Editing a nanobody against a bacterial DUF2281 domain-containing protein

Target sequence: MTPIETEILTSLNELDAMVRSIATADPKPDLLLMFSRLDQLTAQLPPTSDASLMHYMHKKSYEKARLWLQGREAENQRGSCRH

Starting nanobody, numbered sequentially along the chain: QVQLVESGGGLVQAGGSLRLSCAASGSTKNIYAYGWYRQAPGKQREVVATSYILGGTDYADSVKGRFTISRDNDKNTVDLQMNNLKPEDTADYYCRASTLSGSNGEVYYWGQGTQVTVSS

Co-folded model of the target and the binder:
Amino acid sequence: MTPIETEILTSLNELDAMVRSIATADPKPDLLLMFSRLDQLTAQLPPTSDASLMHYMHKKSYEKARLWLQGREAENQRGSCRH
Amino acid sequence: QVQLVESGGGLVQAGGSLRLSCAASGSTKNIYAYGWYRQAPGKQREVVATSYILGGTDYADSVKGRFTISRDNDKNTVDLQMNNLKPEDTADYYCRASTLSGSNGEVYYWGQGTQVTVSS
């Protein structure tokens, strides 16, 4: 995993923790800062980055992006084949 | 500004299945969760299922094992698969999108609702 990809994965894990606790958190976490950070990291992805990761990050398909980063891209395809 | 449109409600016999769909449009960038809620006549609106942006889910105890929330961010949809339906599942079902405003206030957007009736 590249350094930028590692930072993305770390940020996605932090975002997940923030959103899962937001209903009971006091003070509320700064989700806008986290979304801004993810936008910045997406813009830093080299043009040689994997096309699926680029697509997931630009579309804010963060569940799929995290699965890709974890070596679990096959699970992204399973949703369309679950019949 | 987010617009939500639910579909898939209707009349179904007890033990049957139904799939609700919610289409989101507008400014969807900062949505951190979608939820399905329901309100039966004379009752308060209650959360049924929540889908968080990274794929985690929570369910009301009364629907665990029977209902499944799923989302497709490419289509901007969030669905609720409802299996083994019971008369007590009869309600108006609402989709909600959760966002944040620039002042750290939570902003919720609601759909118009879709009616589900489960006959015995």
């Amino acid at each position: 995993m590249t350094p930028i990809e590692t930072e993305i994965l770390t940020s996605l894990n932090e975002l997940d923790a923030m959103v899962r606790s937001i209903a009971t958190a006091d003070p509320k976490p700064d989700l806008l800062l986290m979304f801004s950070r993810l936008d910045q990291l997406t813009a830093q992805l080299p043009p040689t980055s994997d096309a699926s990761l680029m697509h997931y990050m630009h579309k804010k398909s963060y569940e799929k992006a995290r699965l890709w980063l974890q070596g679990r891209e096959a699970e992204n395809q399973r949703g369309s084949c679950r019949h | 500004q987010v617009q939500l449109v639910e579909s898939g409600g209707g009349l179904v016999q007890a033990g049957g299945s139904l799939r609700l769909s919610c289409a989101a449009s507008g400014s969807t960038k900062n949505i951190y969760a979608y939820g399905w809620y329901r309100q039966a006549p004379g009752k308060q609106r209650e959360v049924v299922a929540t889908s968080y942006i990274l794929g985690g889910t929570d369910y009301a105890d009364s629907v665990k094992g029977r209902f499944t929330i799923s989302r497709d961010n490419d289509k901007n949809t969030v669905d609720l698969q409802m299996n083994n339906l019971k008369p007590e599942d009869t309600a108006d079902y609402y989709c909600r999108a959760s966002t944040l405003s620039g002042s750290n206030g939570e902003v919720y957007y609601w759909g118009q609702g879709t009616q589900v009736t489960v006959s015995s």

All structures and binding effects here are computed from modelled interfaces rather than measured.

Round 1 edits the starting nanobody, our first template, with G55D and G56K. Predicted binding is impaired. These CDR2 glycines only graze the target, whereas D55 rests against its E63 and K56 against its R20. Both pair like charges, a plausible penalty. Binder Y32 also loses target V19, and binder L54 trades target R66 for E63.

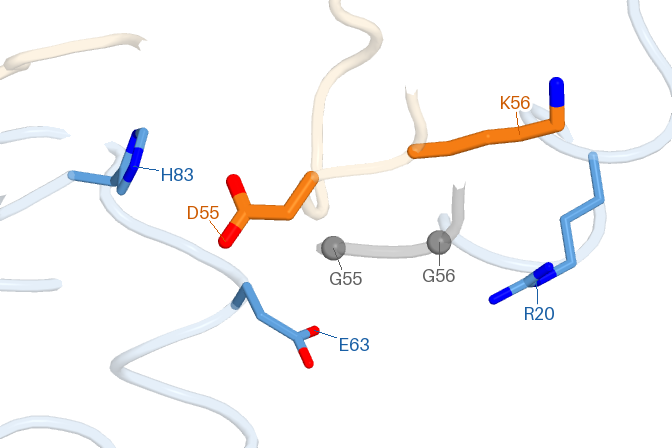
G55D and G56K near target R20 and E63, with old side chains gray, new ones orange and target residues blue. Dashes in these pictures mark polar contacts in a single prediction; some don't hold up in repeat predictions, and the text doesn't count them.

Round 2 tries Y32M and I53F. Versus the template, this variant is probably the weaker binder. In CDR1, Y32 covers target V19, I22 and L31, while methionine reaches V19 and F35. In CDR2, F53 keeps isoleucine's contacts with target L15, V19 and F35 but loses Y62, and the nanobody repositions. Both replacements are hydrophobic, so shape may be the problem.

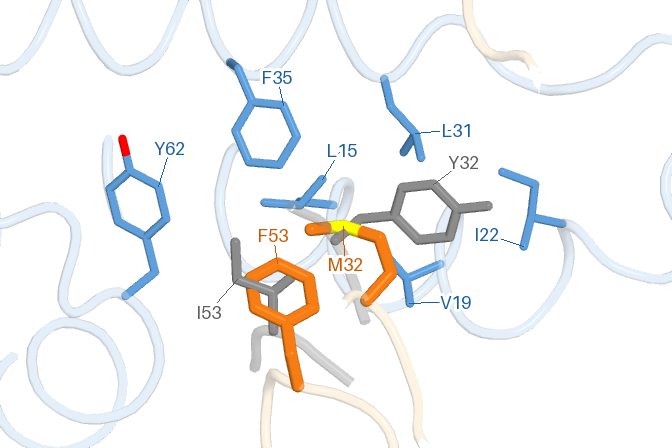
Y32M and I53F with target L15, V19, I22, L31, F35 and Y62.

Round 3 brings N30S and N104I. Were the binder to take them on, the expected result would be essentially no change in binding. Shortening CDR1's N30 gives up target F35, and CDR3 position 104 makes no lasting contact with either side chain. That F35 contact looks dispensable, and the template stays.

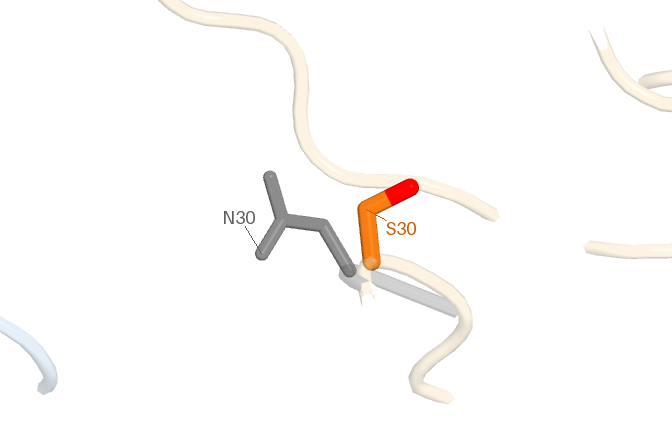
N30S, with the old binder laid onto the new pose and no target residue close enough to draw.

Round 4 is K29R with Y32K, and predicted binding is severely impaired. In the template's CDR1, K29 lies against target K60 and Y32 covers V19, I22 and L31. The variant cannot be placed reliably, so its contacts are unknown. I suspect the charge that lysine brings to a nonpolar patch, though neither edit is isolated.

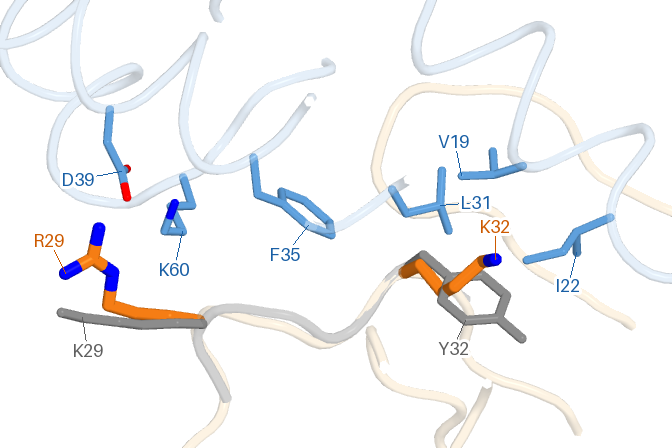
K29R and Y32K overlaid on the template's pose, near target V19, I22, L31 and K60.

Round 5 pairs Y32F with G55K, probably making a much weaker binder than the template. F32 retains all the tyrosine's partners, but K55 puts a positive charge near target R20. Binder I53 loses target L15, and binder L54 loses its packing against R66. Repulsion is a reasonable guess, although the missing tyrosine hydroxyl could also matter.

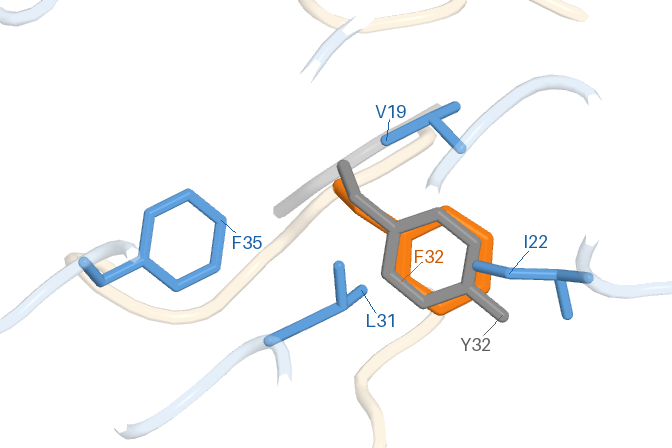
Y32F with target V19, I22, L31 and F35.

Round 6 introduces L54W and L100F, and the predicted result is a large loss of binding. CDR2's L54 normally nestles among target L12, L15, D16, Y62 and R66, with a backbone hydrogen bond to R66. CDR3's L100 meets target L31 and L32. No dependable arrangement emerges with the rings, perhaps because one or both crowd these sites.

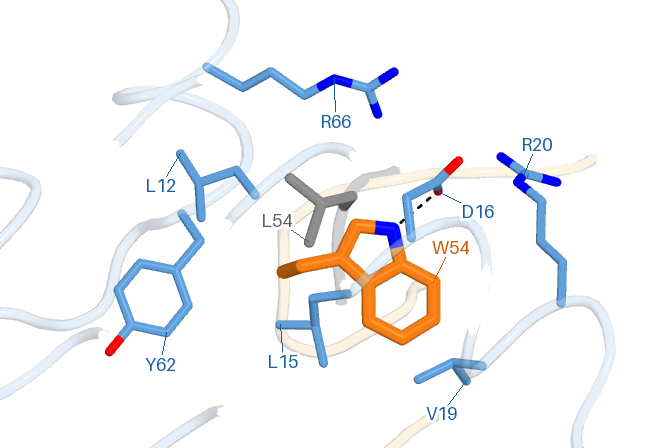
L54W among target L12, L15, D16, Y62 and R66.

Round 7 tests I53K and E106P, under which modelled binding is badly impaired. The variant's position is uncertain. Lysine replaces an isoleucine surrounded by target L15, V19, F35 and Y62, where burying a charge should be costly. CDR3's E106 only brushes target I22 and K28, but proline could distort the loop.

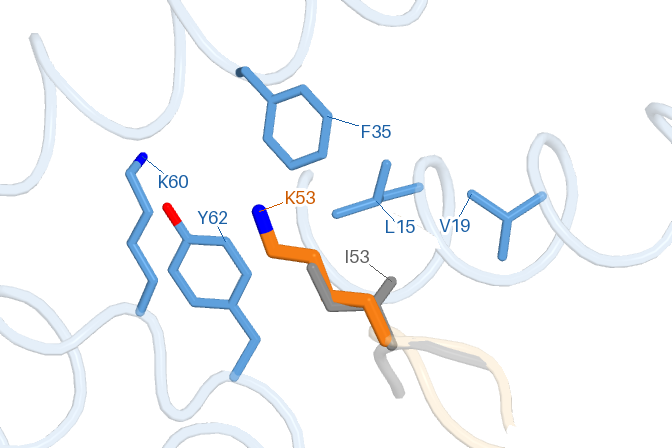
I53K overlaid on the template's pose, near target L15, V19, F35 and Y62.

Round 8 combines L54Y with L100F. Against the template, it is probably a far weaker binder. Again rings replace the leucines facing target L15 and Y62 at one site and L31 and L32 at the other, and no trustworthy complex results. Since round 6 shares L100F, position 54 cannot take the blame by default.

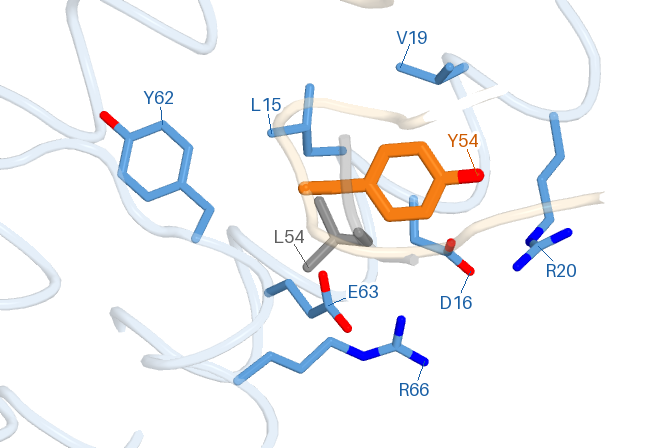
L54Y near target L15, D16, Y62 and R66.

Round 9 makes L54R and S101Y, which would be expected to cost a great deal of binding. The model offers no reliable new contacts. Arginine would bring charge to leucine's spot beside target L12, L15 and the positive R66, while tyrosine adds bulk in CDR3 where serine only skims target L32. Either could be responsible.

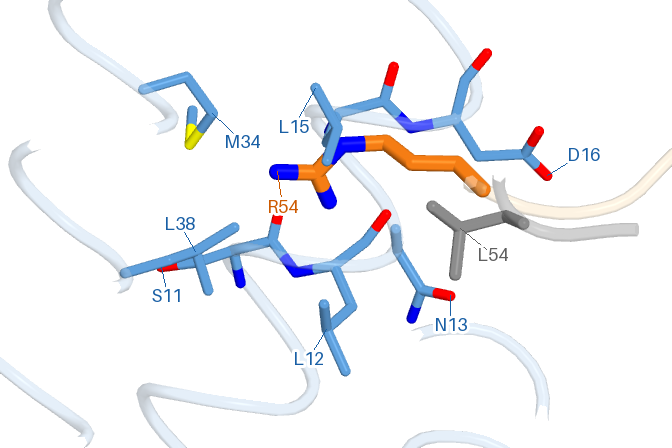
L54R overlaid on the template's pose, near target L12, L15 and D16.

Round 10 applies I53H and L54K, and predicted binding is heavily impaired. Both original side chains contact target L15 and Y62, and the variant has no convincing placement. Making these neighbours polar probably removes much of CDR2's hydrophobic grip.

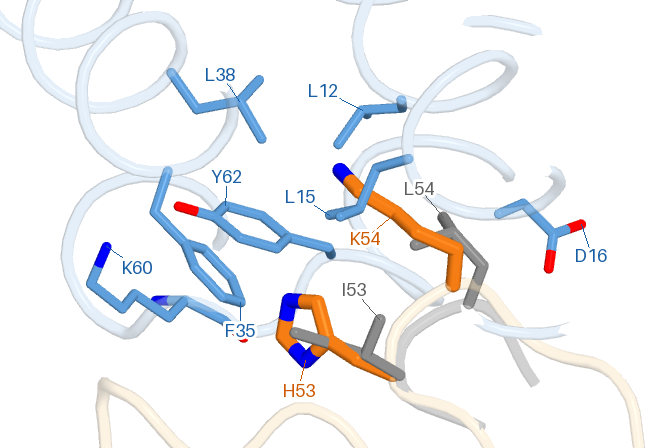
I53H and L54K overlaid on the template's pose, near target L12, L15, F35 and Y62.

Round 11 tries L100V and E106Y. Compared with the template, this is probably the stronger binder. Valine, though smaller, keeps target L31 and L32 and adds F35. Where glutamate hardly reached the target, Y106 lies against I22, K28 and L31 and hydrogen bonds to the backbone of P29. A ring with a hydroxyl suits a hydrophobic edge with exposed backbone, though the credit belongs to the pair. Both edits enter the template.

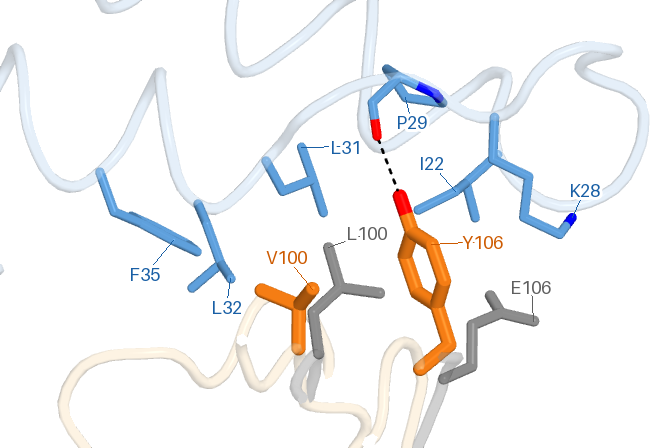
L100V and E106Y with target I22, K28, P29, L31, L32 and F35.

Round 12 adds G55Y and S101G, and the predicted result is a loss of binding. Y55 reaches target E63 and L67, while position 101 still only skims L32. The binder's framework even gains a hydrogen bond from N73 to target E63 and a salt bridge from D74 to target K64. These contacts don't explain the loss. All three replacements of G55 appear in poorer variants, so its backbone flexibility may matter.

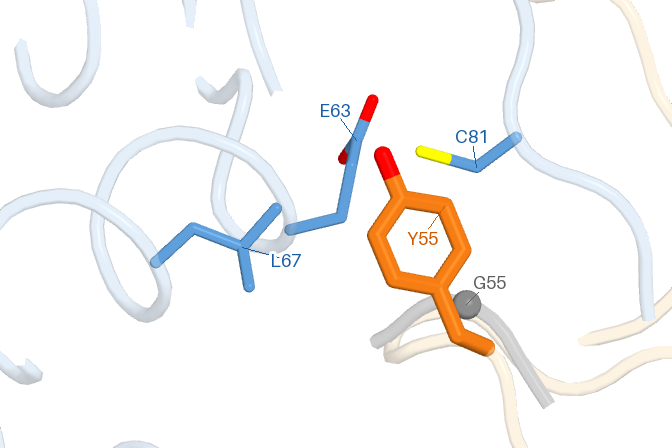
G55Y near target E63 and L67.

Round 13 uses L54F and G102L, under which computed binding is impaired. F54 keeps the backbone hydrogen bond to target R66 and adds L12, V19, F35 and L38 to leucine's current contacts. CDR3's L102 settles against target L32, and binder G56 and T57 gain backbone hydrogen bonds. However, position 54 no longer packs against R66, and binder I53 loses target L15. The ring can evidently be accommodated in the model, but perhaps at its neighbour's expense.

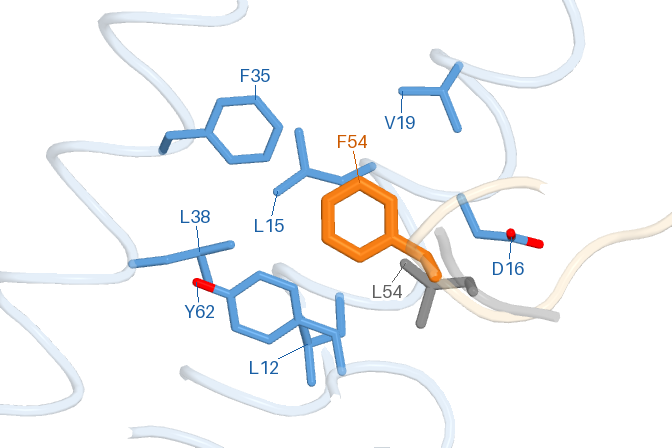
L54F among target L12, L15, V19, F35, L38 and Y62.

Round 14 is K29E with S101T, probably about as good a binder as the template. Glutamate drops lysine's contact with target K60 and forms no stable salt bridge, despite the opposite charge. Threonine remains as marginal at target L32 as serine. Both positions look peripheral, and neither edit is kept.

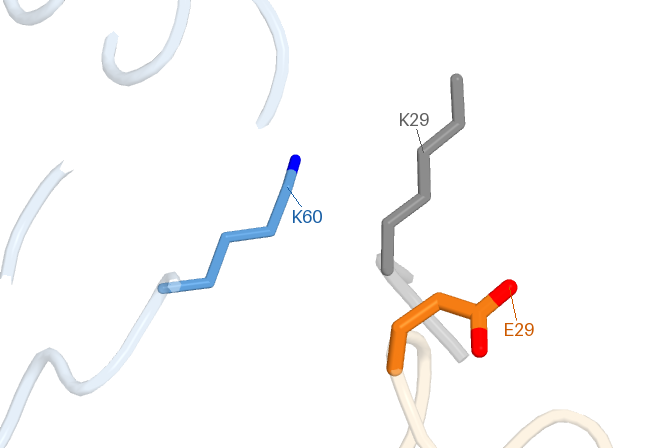
K29E near target K60.

Round 15 couples G56S with S101T, and essentially no change in binding is expected. Serine rests against target R20, which glycine only grazed, and T101 again hardly reaches target L32. The small neutral side chain at 56 seems tolerated, but the template is unchanged.

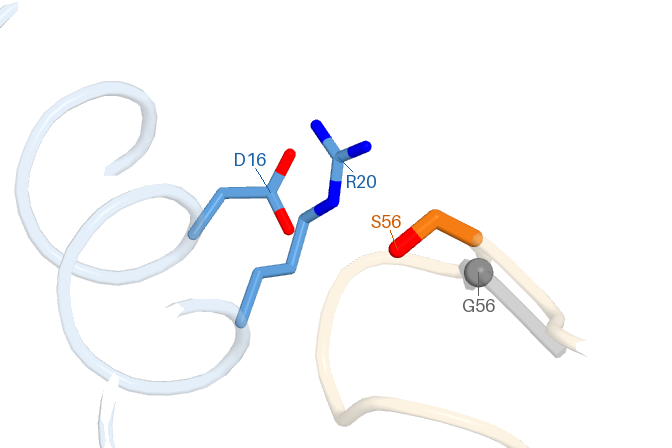
G56S near target D16 and R20.

Round 16 joins I53L with G56S, and predicted binding is improved. L53 keeps target L15 and F35 but releases V19 and Y62 as the nanobody resettles. S56 now hydrogen bonds to target D16 as well as touching R20, and framework R71 forms a salt bridge with target E63. Since G56S brought no gain in round 15, leucine's different branching may allow a position that favors these polar contacts. Both edits are kept.

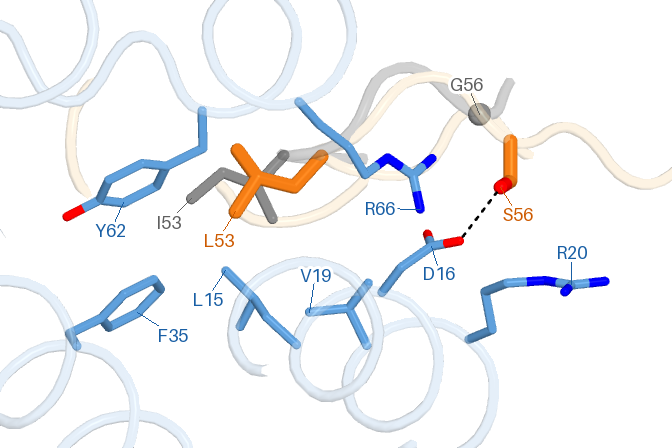
I53L and G56S with target L15, D16, V19, R20, F35 and Y62.

The best design overall carries I53L, G56S, L100V and E106Y. It is predicted to bind far better than the start, with a confidently modelled interface.

Final sequence: QVQLVESGGGLVQAGGSLRLSCAASGSTKNIYAYGWYRQAPGKQREVVATSYLLGSTDYADSVKGRFTISRDNDKNTVDLQMNNLKPEDTADYYCRASTVSGSNGYVYYWGQGTQVTVSS

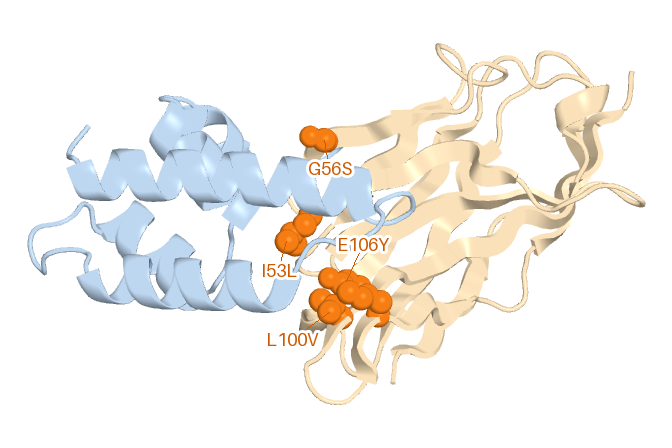
The final complex, with the target pale blue, the binder pale orange and side chains that differ from the start as orange spheres.

For this target, the predictions favor close-fitting hydrophobic side chains with a few polar contacts around them. In CDR2, that means leucine at 53 against target L15 and F35, leucine at 54 among L12, L15, D16, Y62 and R66, and Y52 over target V19 and R20. Glycine is preferred at 55, and serine at 56 can reach target D16, with framework R71 pairing with target E63. The target's V19, I22, L31 and L32 patch favors binder tyrosines at 32 and 106 and a compact valine at 100, with Y106 also bonding to the target backbone. Binder positions 29, 30 and 104 seem to matter little.

The predictions argue against charges at binder positions 32, 53 and 54, like charges beside target R20 or E63, and aromatic rings at 53, 54 or 100. Edits came in pairs, so these are patterns rather than isolated effects, and extra contacts alone do not guarantee better predicted binding.